The target is a DUF1795 domain-containing protein from Pantoea. Its binding site is the edge of a β-sheet and the adjoining sheet face, engaged here by a 63-residue minibinder.

Target sequence: MNNTLLCVEGTLHFNEDVRTQYINIVMFKTGQQITINRSPIAAGRTLAEDISQQINNAEKILNNFKLIEMEEINNGDTFTDSIKVIYTFSPGPGTANRLWQVSYACQISEDKIINFTSVYPDEVSMENEINRLHHCVTNFKMNKI

Starting binder: EYFTAAELQSMVSDVVNEDIDREEYYFEYEDGSSVLVILEKEFEDGDIIIWTAHITWIDPKNQ

Here is the predicted structure of the unmutated complex.
């Protein structure tokens, strides 16, 4: 179906089917990172339904998964809907430490979501840095057409 | 299979610690599919570094 890859210099062609994905990652001096990823949402599906399914899948896959918060965020003009999710999990079997993940899933059109995600090594790190993530999401501006 | 934010964050931390501006990762799976990840620094200014992950999924065969 899709057998090409765009890069800065040109286009590669393959005999195989390929899929490409571009993710932006912002790293701040504190070590905090924000991952910016795009994903599709099926036509007619609400953001809440899509995120609930993602959480159910995460619970099946991640070690010691625990949902902490799921909250609809009012972003006014920029996104048709936004959902903030906080959950924790252990990075591998038999590990004692837990990672804290905060994701803002923001619907930008009928079929597209932009996800802003940060992962923290502990709750204190999250509490110190989460406002920067929130600020980035709530001040996000769509490019002009 | 996609890459999680935690996996990408770890990759970025590693390349920053090694002072590398670009790194390539190649993974092969049991079903013959493969994934190429190109992690590249796009911008650095003061307290912010911006990276791009270019992820290419390659099927083993057109079926």
């Amino acid at each position: 179906m899709n057998n090409t890859l765009l890069c800065v210099e040109g286009t590669l062609h393959f005999n195989e089917d390929v899929r490409t994905q571009y993710i932006n990652i912002v790293m701040f001096k504190t070590g905090q990172q924000i991952t910016i990823n795009r994903s599709p949402i099926a036509a007619g599906r609400t953001l809440a339904e899509d995120i609930s399914q993602q959480i159910n899948n995460a619970e099946k896959i991640l070690n010691n998964f625990k949902l902490i918060e799921m909250e609809e965020i009012n972003n006014g003009d920029t996104f048709t809907d936004s959902i903030k999710v906080i959950y924790t999990f252990s990075p591998g079997p038999g590990t004692a430490n837990r990672l804290w993940q905060v994701s803002y899933a923001c619907q930008i059109s009928e079929d597209k979501i932009i996800n802003f995600t940060s992962v923290y090594p502990d709750e204190v790190s999250m509490e110190n840095e989460i406002n920067r993530l929130h600020h980035c999401v709530t001040n996000f501006k769509m490019n002009k057409i | 299979e996609y890459f999680t934010a935690a996996e990408l964050q770890s990759m970025v931390s590693d390349v920053v610690n090694e002072d590398i501006d670009r790194e390539e990762y190649y993974f092969e799976y049991e079903d013959g599919s493969s994934v190429l990840v190109i992690l590249e620094k796009e911008f650095e200014d003061g307290d912010i570094i911006i990276w791009t992950a270019h992820i290419t999924w390659i099927d083993p065969k057109n079926q």

Initially, the binder's third strand and its flanking loops form backbone hydrogen bonds along the target from Asp17 to Lys29. Its first helix lies across target Ile23, Ile25, Met27, Gln33, Thr117 and Val119. All structures and outcomes are computed, and none has been confirmed by experiment. Each step makes substitutions in the current lead, the best binder so far, and they are carried forward only where stated.

## Step 1: position 12

With threonine in place of Val12, the binder is predicted to bind more weakly. This helix residue keeps its contact with target Ile25, reaches Met27 and trades packing on Gln33 for a hydrogen bond, while binder Trp51 loses contact with target Ile25. A hydroxyl may be unwelcome in this largely nonpolar patch.

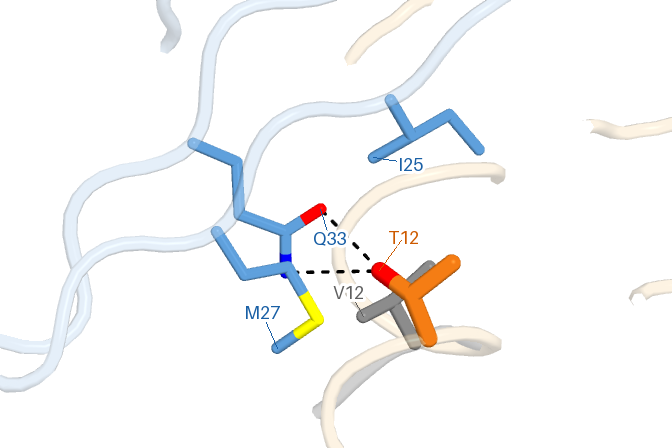
Threonine (orange) in place of Val12 (gray), with target Ile25, Met27 and Gln33 in blue. Throughout, dashed lines are the polar contacts of just the one model drawn; the discussion ignores those that don't recur across predictions.

## Step 2: positions 8, 12 and 62

Isoleucine in place of Leu8, serine in place of Val12 and leucine in place of Asn62 make predicted binding far weaker. No reliable bound arrangement emerges. Disturbing the helix's hydrophobic cover of target Ile23 and Ile25 is a plausible cause, though the loop substitution may contribute.

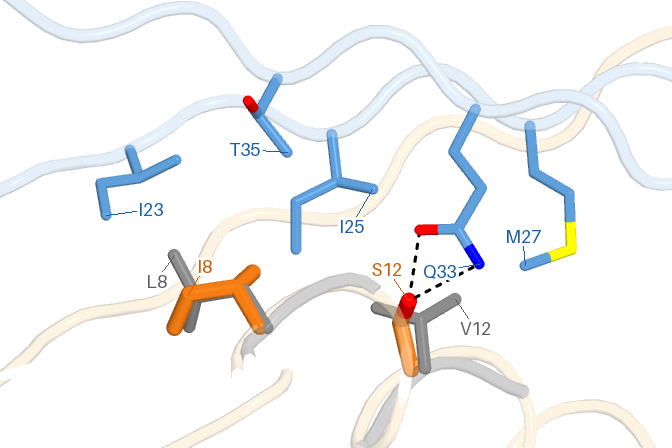
Isoleucine in place of Leu8 and serine in place of Val12, with target Ile23, Ile25 and Gln33.

## Step 3: positions 49, 55 and 59

Aspartate in place of Ile49, valine in place of Ile55 and proline in place of Asp59 leave predicted binding about the same. Both strand positions keep their backbone pairing. Proline removes a negative charge near target Asp17 but also the backbone bond to it, effects that may cancel.

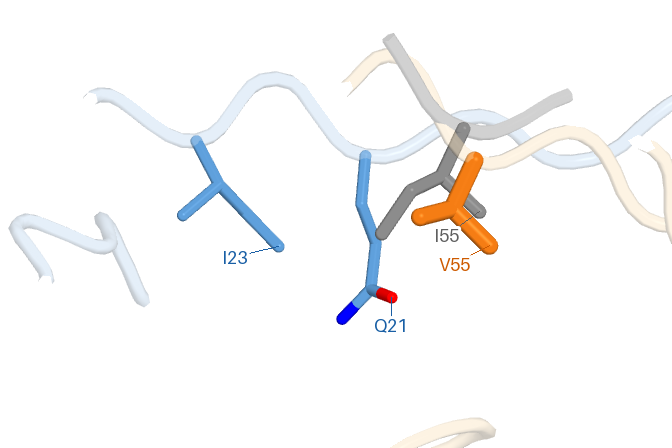
Valine in place of Ile55, with target Gln21 and Ile23.

## Step 4: positions 50, 58 and 59

With leucine in place of Ile50 and histidine in place of both Ile58 and Asp59, predicted binding is essentially unchanged. His58 adds a hydrogen bond to target Glu16, perhaps offset as position 50 loosens from target Val26 and position 59 from target Asp17.

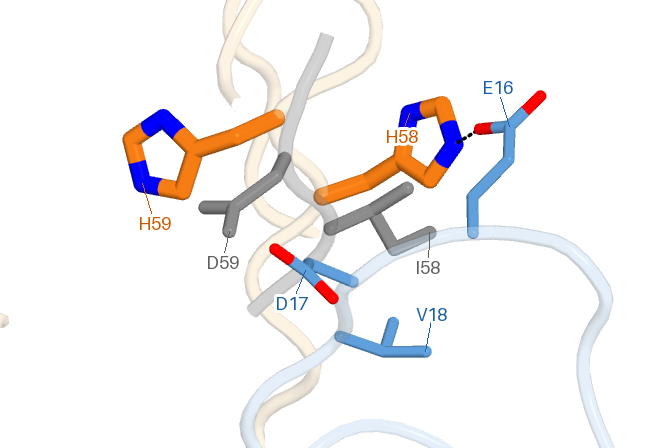
Histidine in place of Ile58 and Asp59, with target Glu16, Asp17 and Val18.

## Step 5: positions 8, 50 and 51

A binder with arginine in place of Leu8, lysine in place of Ile50 and glutamine in place of Trp51 is predicted to bind far more weakly. It cannot be placed with confidence. The original residues cover target Ile23, Val26 and Ile25, nonpolar partners that probably suit charged or polar groups poorly.

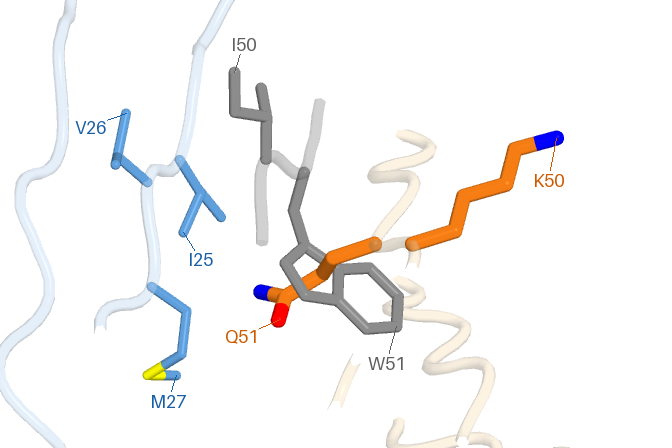
Glutamine in place of Trp51 and lysine in place of Ile50, with target Ile25, Val26 and Met27.

## Step 6: positions 48, 57 and 59

Asparagine in place of Ile48, tyrosine in place of Trp57 and proline in place of Asp59 weaken predicted binding. Tyrosine preserves the contacts with target Arg19, but proline gives up the bond to target Asp17. Asparagine sets a polar amide against target Phe28, probably a poorer match than isoleucine.

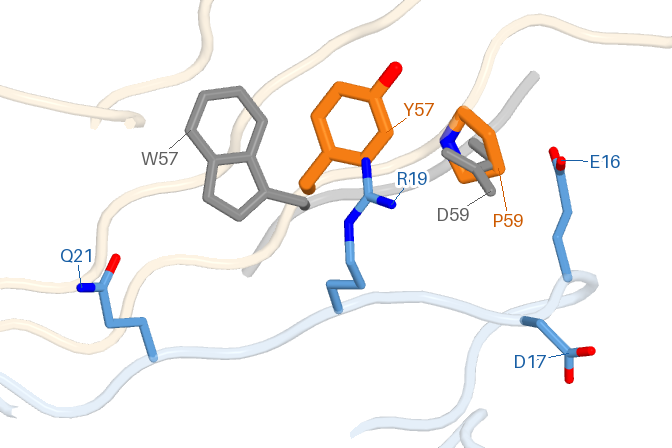
Tyrosine in place of Trp57 and proline in place of Asp59, with target Asp17 and Arg19.

## Step 7: positions 47, 52 and 57

With glutamate in place of both Asp47 and Trp57, and tyrosine in place of Thr52, the design is predicted to bind more weakly. Glu57 forms a salt bridge with target Arg19 and Tyr52 meets target Tyr22, while position 47 loses its bridge to target Lys29. The new ion pair may not repay the loss of tryptophan's broad surface.

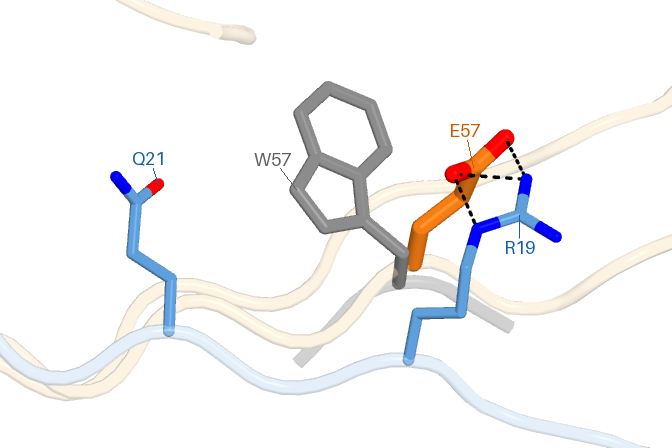
Glutamate in place of Trp57, with target Arg19 and Gln21.

## Step 8: position 51

Phenylalanine in place of Trp51 gives a design predicted to bind more tightly, which becomes the current lead. This strand residue still pairs with and rests against target Ile25. Binder Val12 now reaches target Met27 and binder Ile48 target Val26, although the salt bridge to target Lys29 goes. The smaller ring may let its neighbours settle closer.

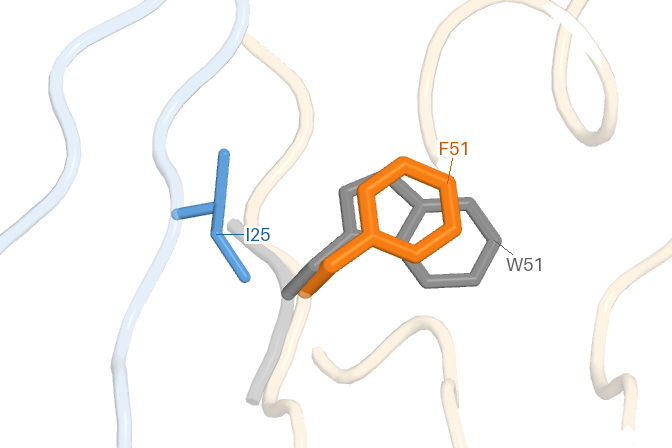
Phenylalanine in place of Trp51, with target Ile25.

## Step 9: position 51

With valine in place of Phe51, the binder is predicted to bind far more weakly. Contact with target Ile25 persists, but both contacts gained in step 8 disappear, as does that of binder Ala5 with target Thr117. Valine is probably too small to support the surrounding packing.

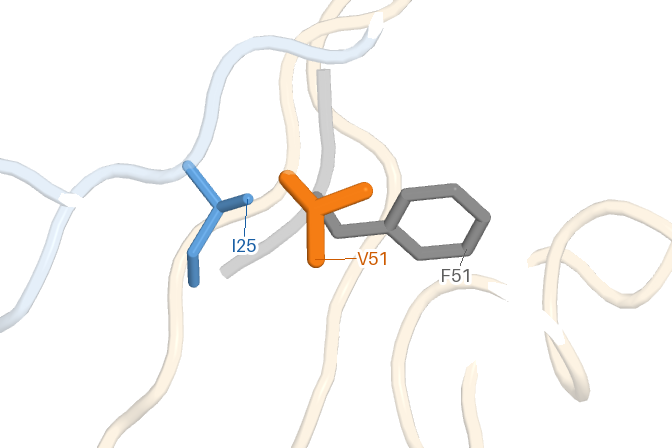
Valine in place of Phe51, with target Ile25.

## Step 10: position 52

Methionine in place of Thr52 makes little difference to predicted binding. Threonine only grazes the target strand, whereas methionine lies against its Tyr22 and Asn24. Extra contact here appears to be worth little.

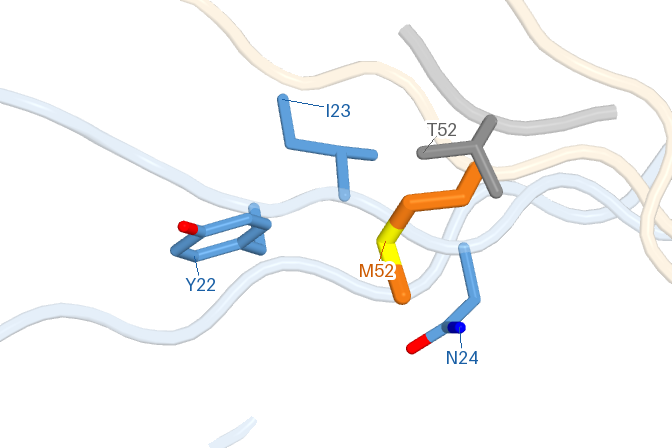
Methionine in place of Thr52, with target Tyr22, Ile23 and Asn24.

## Step 11: positions 9, 12 and 49

Phenylalanine in place of Gln9, leucine in place of Val12 and methionine in place of Ile49 yield a design predicted to bind far more weakly. The helix loses its hydrogen bonds to target Gln33 and the Val119 backbone, and new contacts elsewhere do not compensate. Phenylalanine cannot reproduce glutamine's side-chain hydrogen bonding, and the larger leucine may also displace the helix.

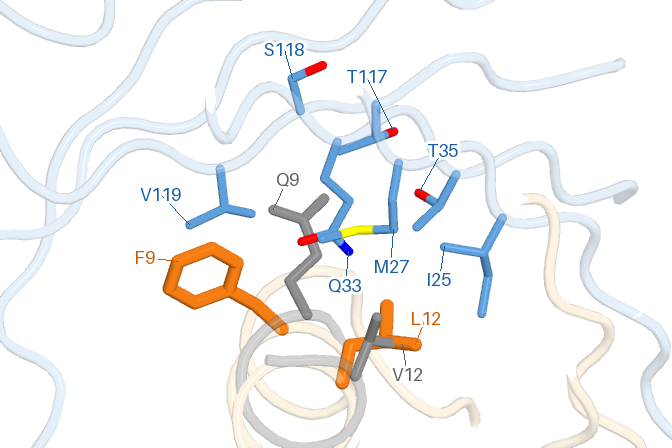
Phenylalanine in place of Gln9 and leucine in place of Val12, with target Ile25, Gln33 and Val119.

## Step 12: positions 13, 49 and 55

With arginine in place of Ser13, tyrosine in place of Ile49 and valine in place of Ile55, the binder is predicted to bind more tightly, and all three are kept. Tyr49 adds packing against target Met27, and Val55 against target Ile23, while position 13 loses its hydrogen bond to target Gln33. Fuller nonpolar coverage may explain the gain, but no single substitution can be credited.

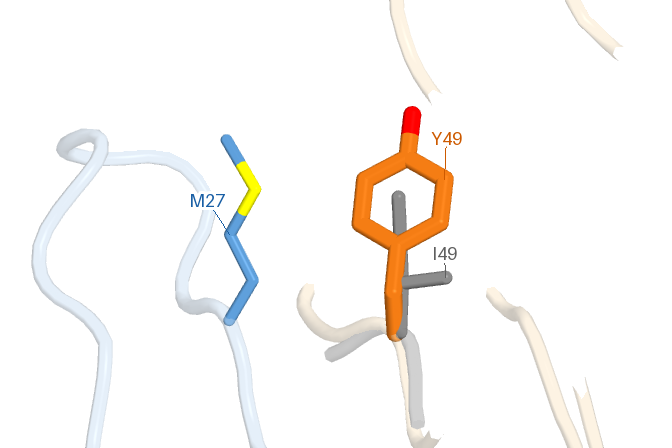
Tyrosine in place of Ile49, with target Met27.

## Step 13: position 57

Tyrosine in place of Trp57 leaves predicted binding level with the current lead. It keeps the backbone bond to target Arg19 and lies against that residue and target Gln21, suggesting that either aromatic ring serves.

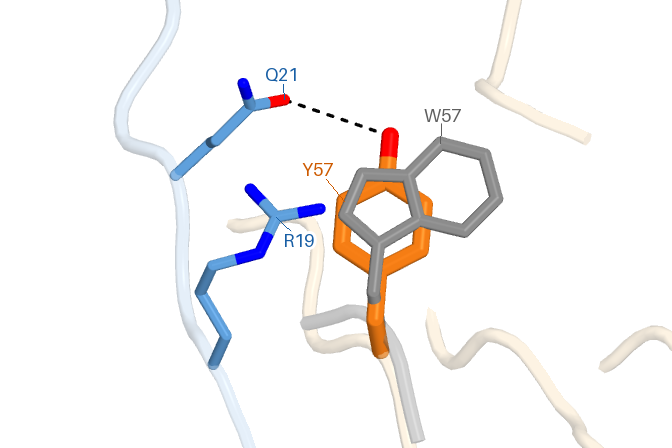
Tyrosine in place of Trp57, with target Arg19 and Gln21.

## Step 14: positions 2, 46 and 54

Histidine in place of Tyr2, alanine in place of Gly46 and asparagine in place of His54 tighten predicted binding, and all enter the current lead. Asn54 stays against target Tyr22 and adds a hydrogen bond to it, a possible source of the gain. In the loops, position 2 loses contact with target Ile61 and position 46 still only brushes target Lys29. The three effects are not separated.

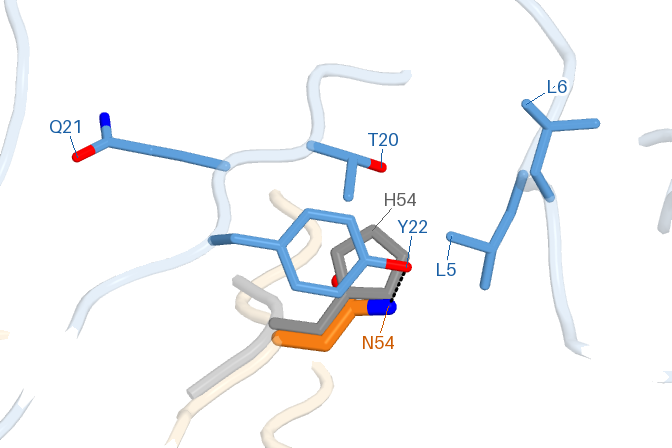
Asparagine in place of His54, with target Leu5, Thr20 and Tyr22.

## Step 15: positions 5, 43 and 47

A design with isoleucine in place of Ala5, aspartate in place of Phe43 and glutamate in place of Asp47 is predicted to bind about as tightly as the current lead. Ile5 extends the helix's contact from target Thr117 to Thr35, without evident benefit. Position 43 makes no lasting target contact, and Glu47 retains the backbone bond to target Lys29.

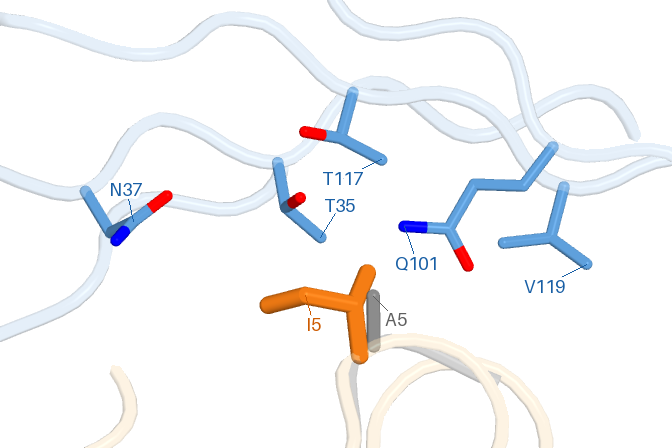
Isoleucine in place of Ala5, with target Thr35 and Thr117.

## Step 16: positions 47, 51 and 60

With glutamine in place of Asp47, methionine in place of Phe51 and isoleucine in place of Pro60, the binder is predicted to bind more weakly. Contacts at all three positions are unchanged and do not explain this. Flexible methionine may fit against target Ile25 less well than a rigid ring.

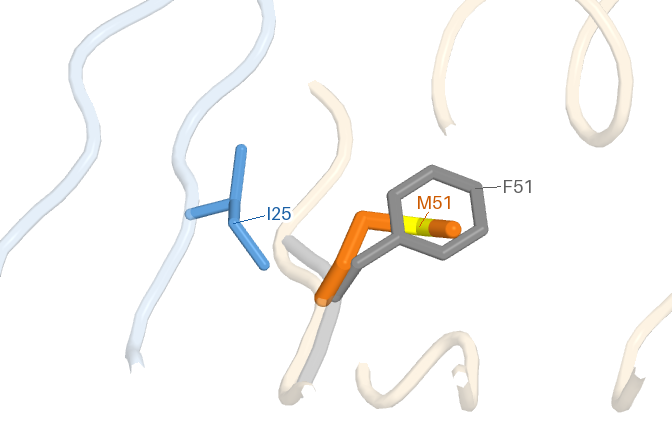
Methionine in place of Phe51, with target Ile25.

## Step 17: positions 56, 57 and 59

Isoleucine in place of Thr56, tyrosine in place of Trp57 and proline in place of Asp59 have no clear net effect on predicted binding. Ile56 reaches target Leu5 and Phe14, and Tyr57 hydrogen-bonds to target Gln21. Lost hydrogen bonds to target Thr20, Asp17 and Thr117 may balance these gains.

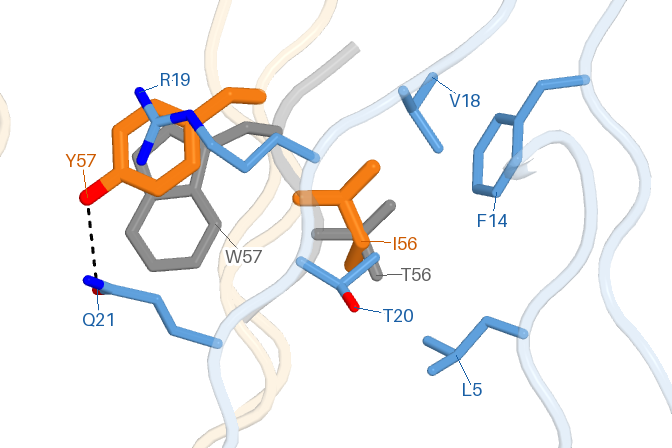
Isoleucine in place of Thr56 and tyrosine in place of Trp57, with target Leu5, Phe14, Thr20 and Gln21.

## Step 18: position 47

With glutamate in place of Asp47, predicted binding holds steady. This loop residue engages target Lys29 through its backbone, so side-chain length probably matters little.

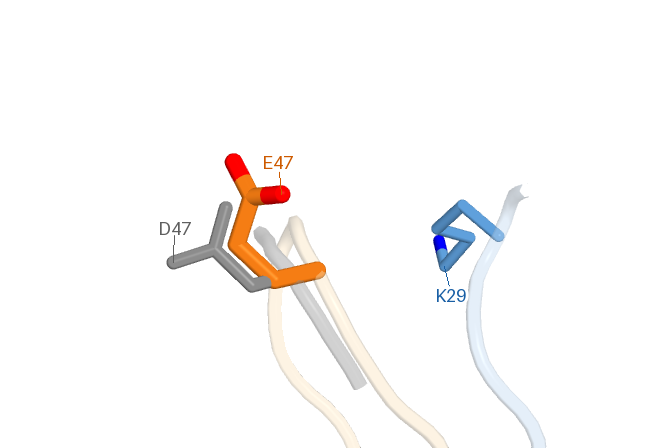
Glutamate in place of Asp47, with target Lys29.

## The final design and the target's preferences

The best design is the lead from step 14, predicted to bind far more tightly than the start, with a confidently modelled interface. It carries His2, Arg13, Ala46, Tyr49, Phe51, Asn54 and Val55.

Final binder: EHFTAAELQSMVRDVVNEDIDREEYYFEYEDGSSVLVILEKEFEDADIYIFTANVTWIDPKNQ

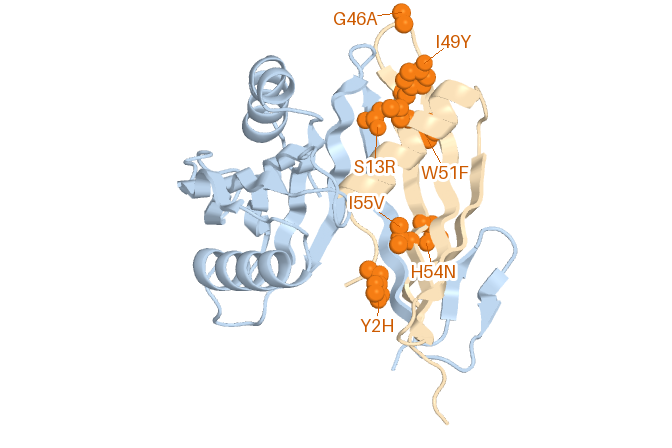
The final complex, with the target pale blue, the binder pale orange and side chains that differ from the start as orange spheres.

The predictions favor a strand that pairs with the target's sheet edge through binder positions 49, 51, 53, 55 and 57, beside a helix covering target Ile23, Ile25 and Met27. The clearest preferences are phenylalanine over tryptophan or valine at 51, and valine over threonine at 12. Combined substitutions suggest, less firmly, nonpolar residues at 8, 48 and 50, glutamine at 9 to hydrogen-bond with the target backbone, tyrosine at 49, asparagine at 54, valine at 55 and an aromatic ring at 57.

Binder positions 47, 52 and 59 appear more tolerant. The predictions disfavor polar or charged groups on the hydrophobic patch, a small side chain at 51 and loss of the helix's hydrogen bonds at position 9, and they seldom reward extra contact at the margins.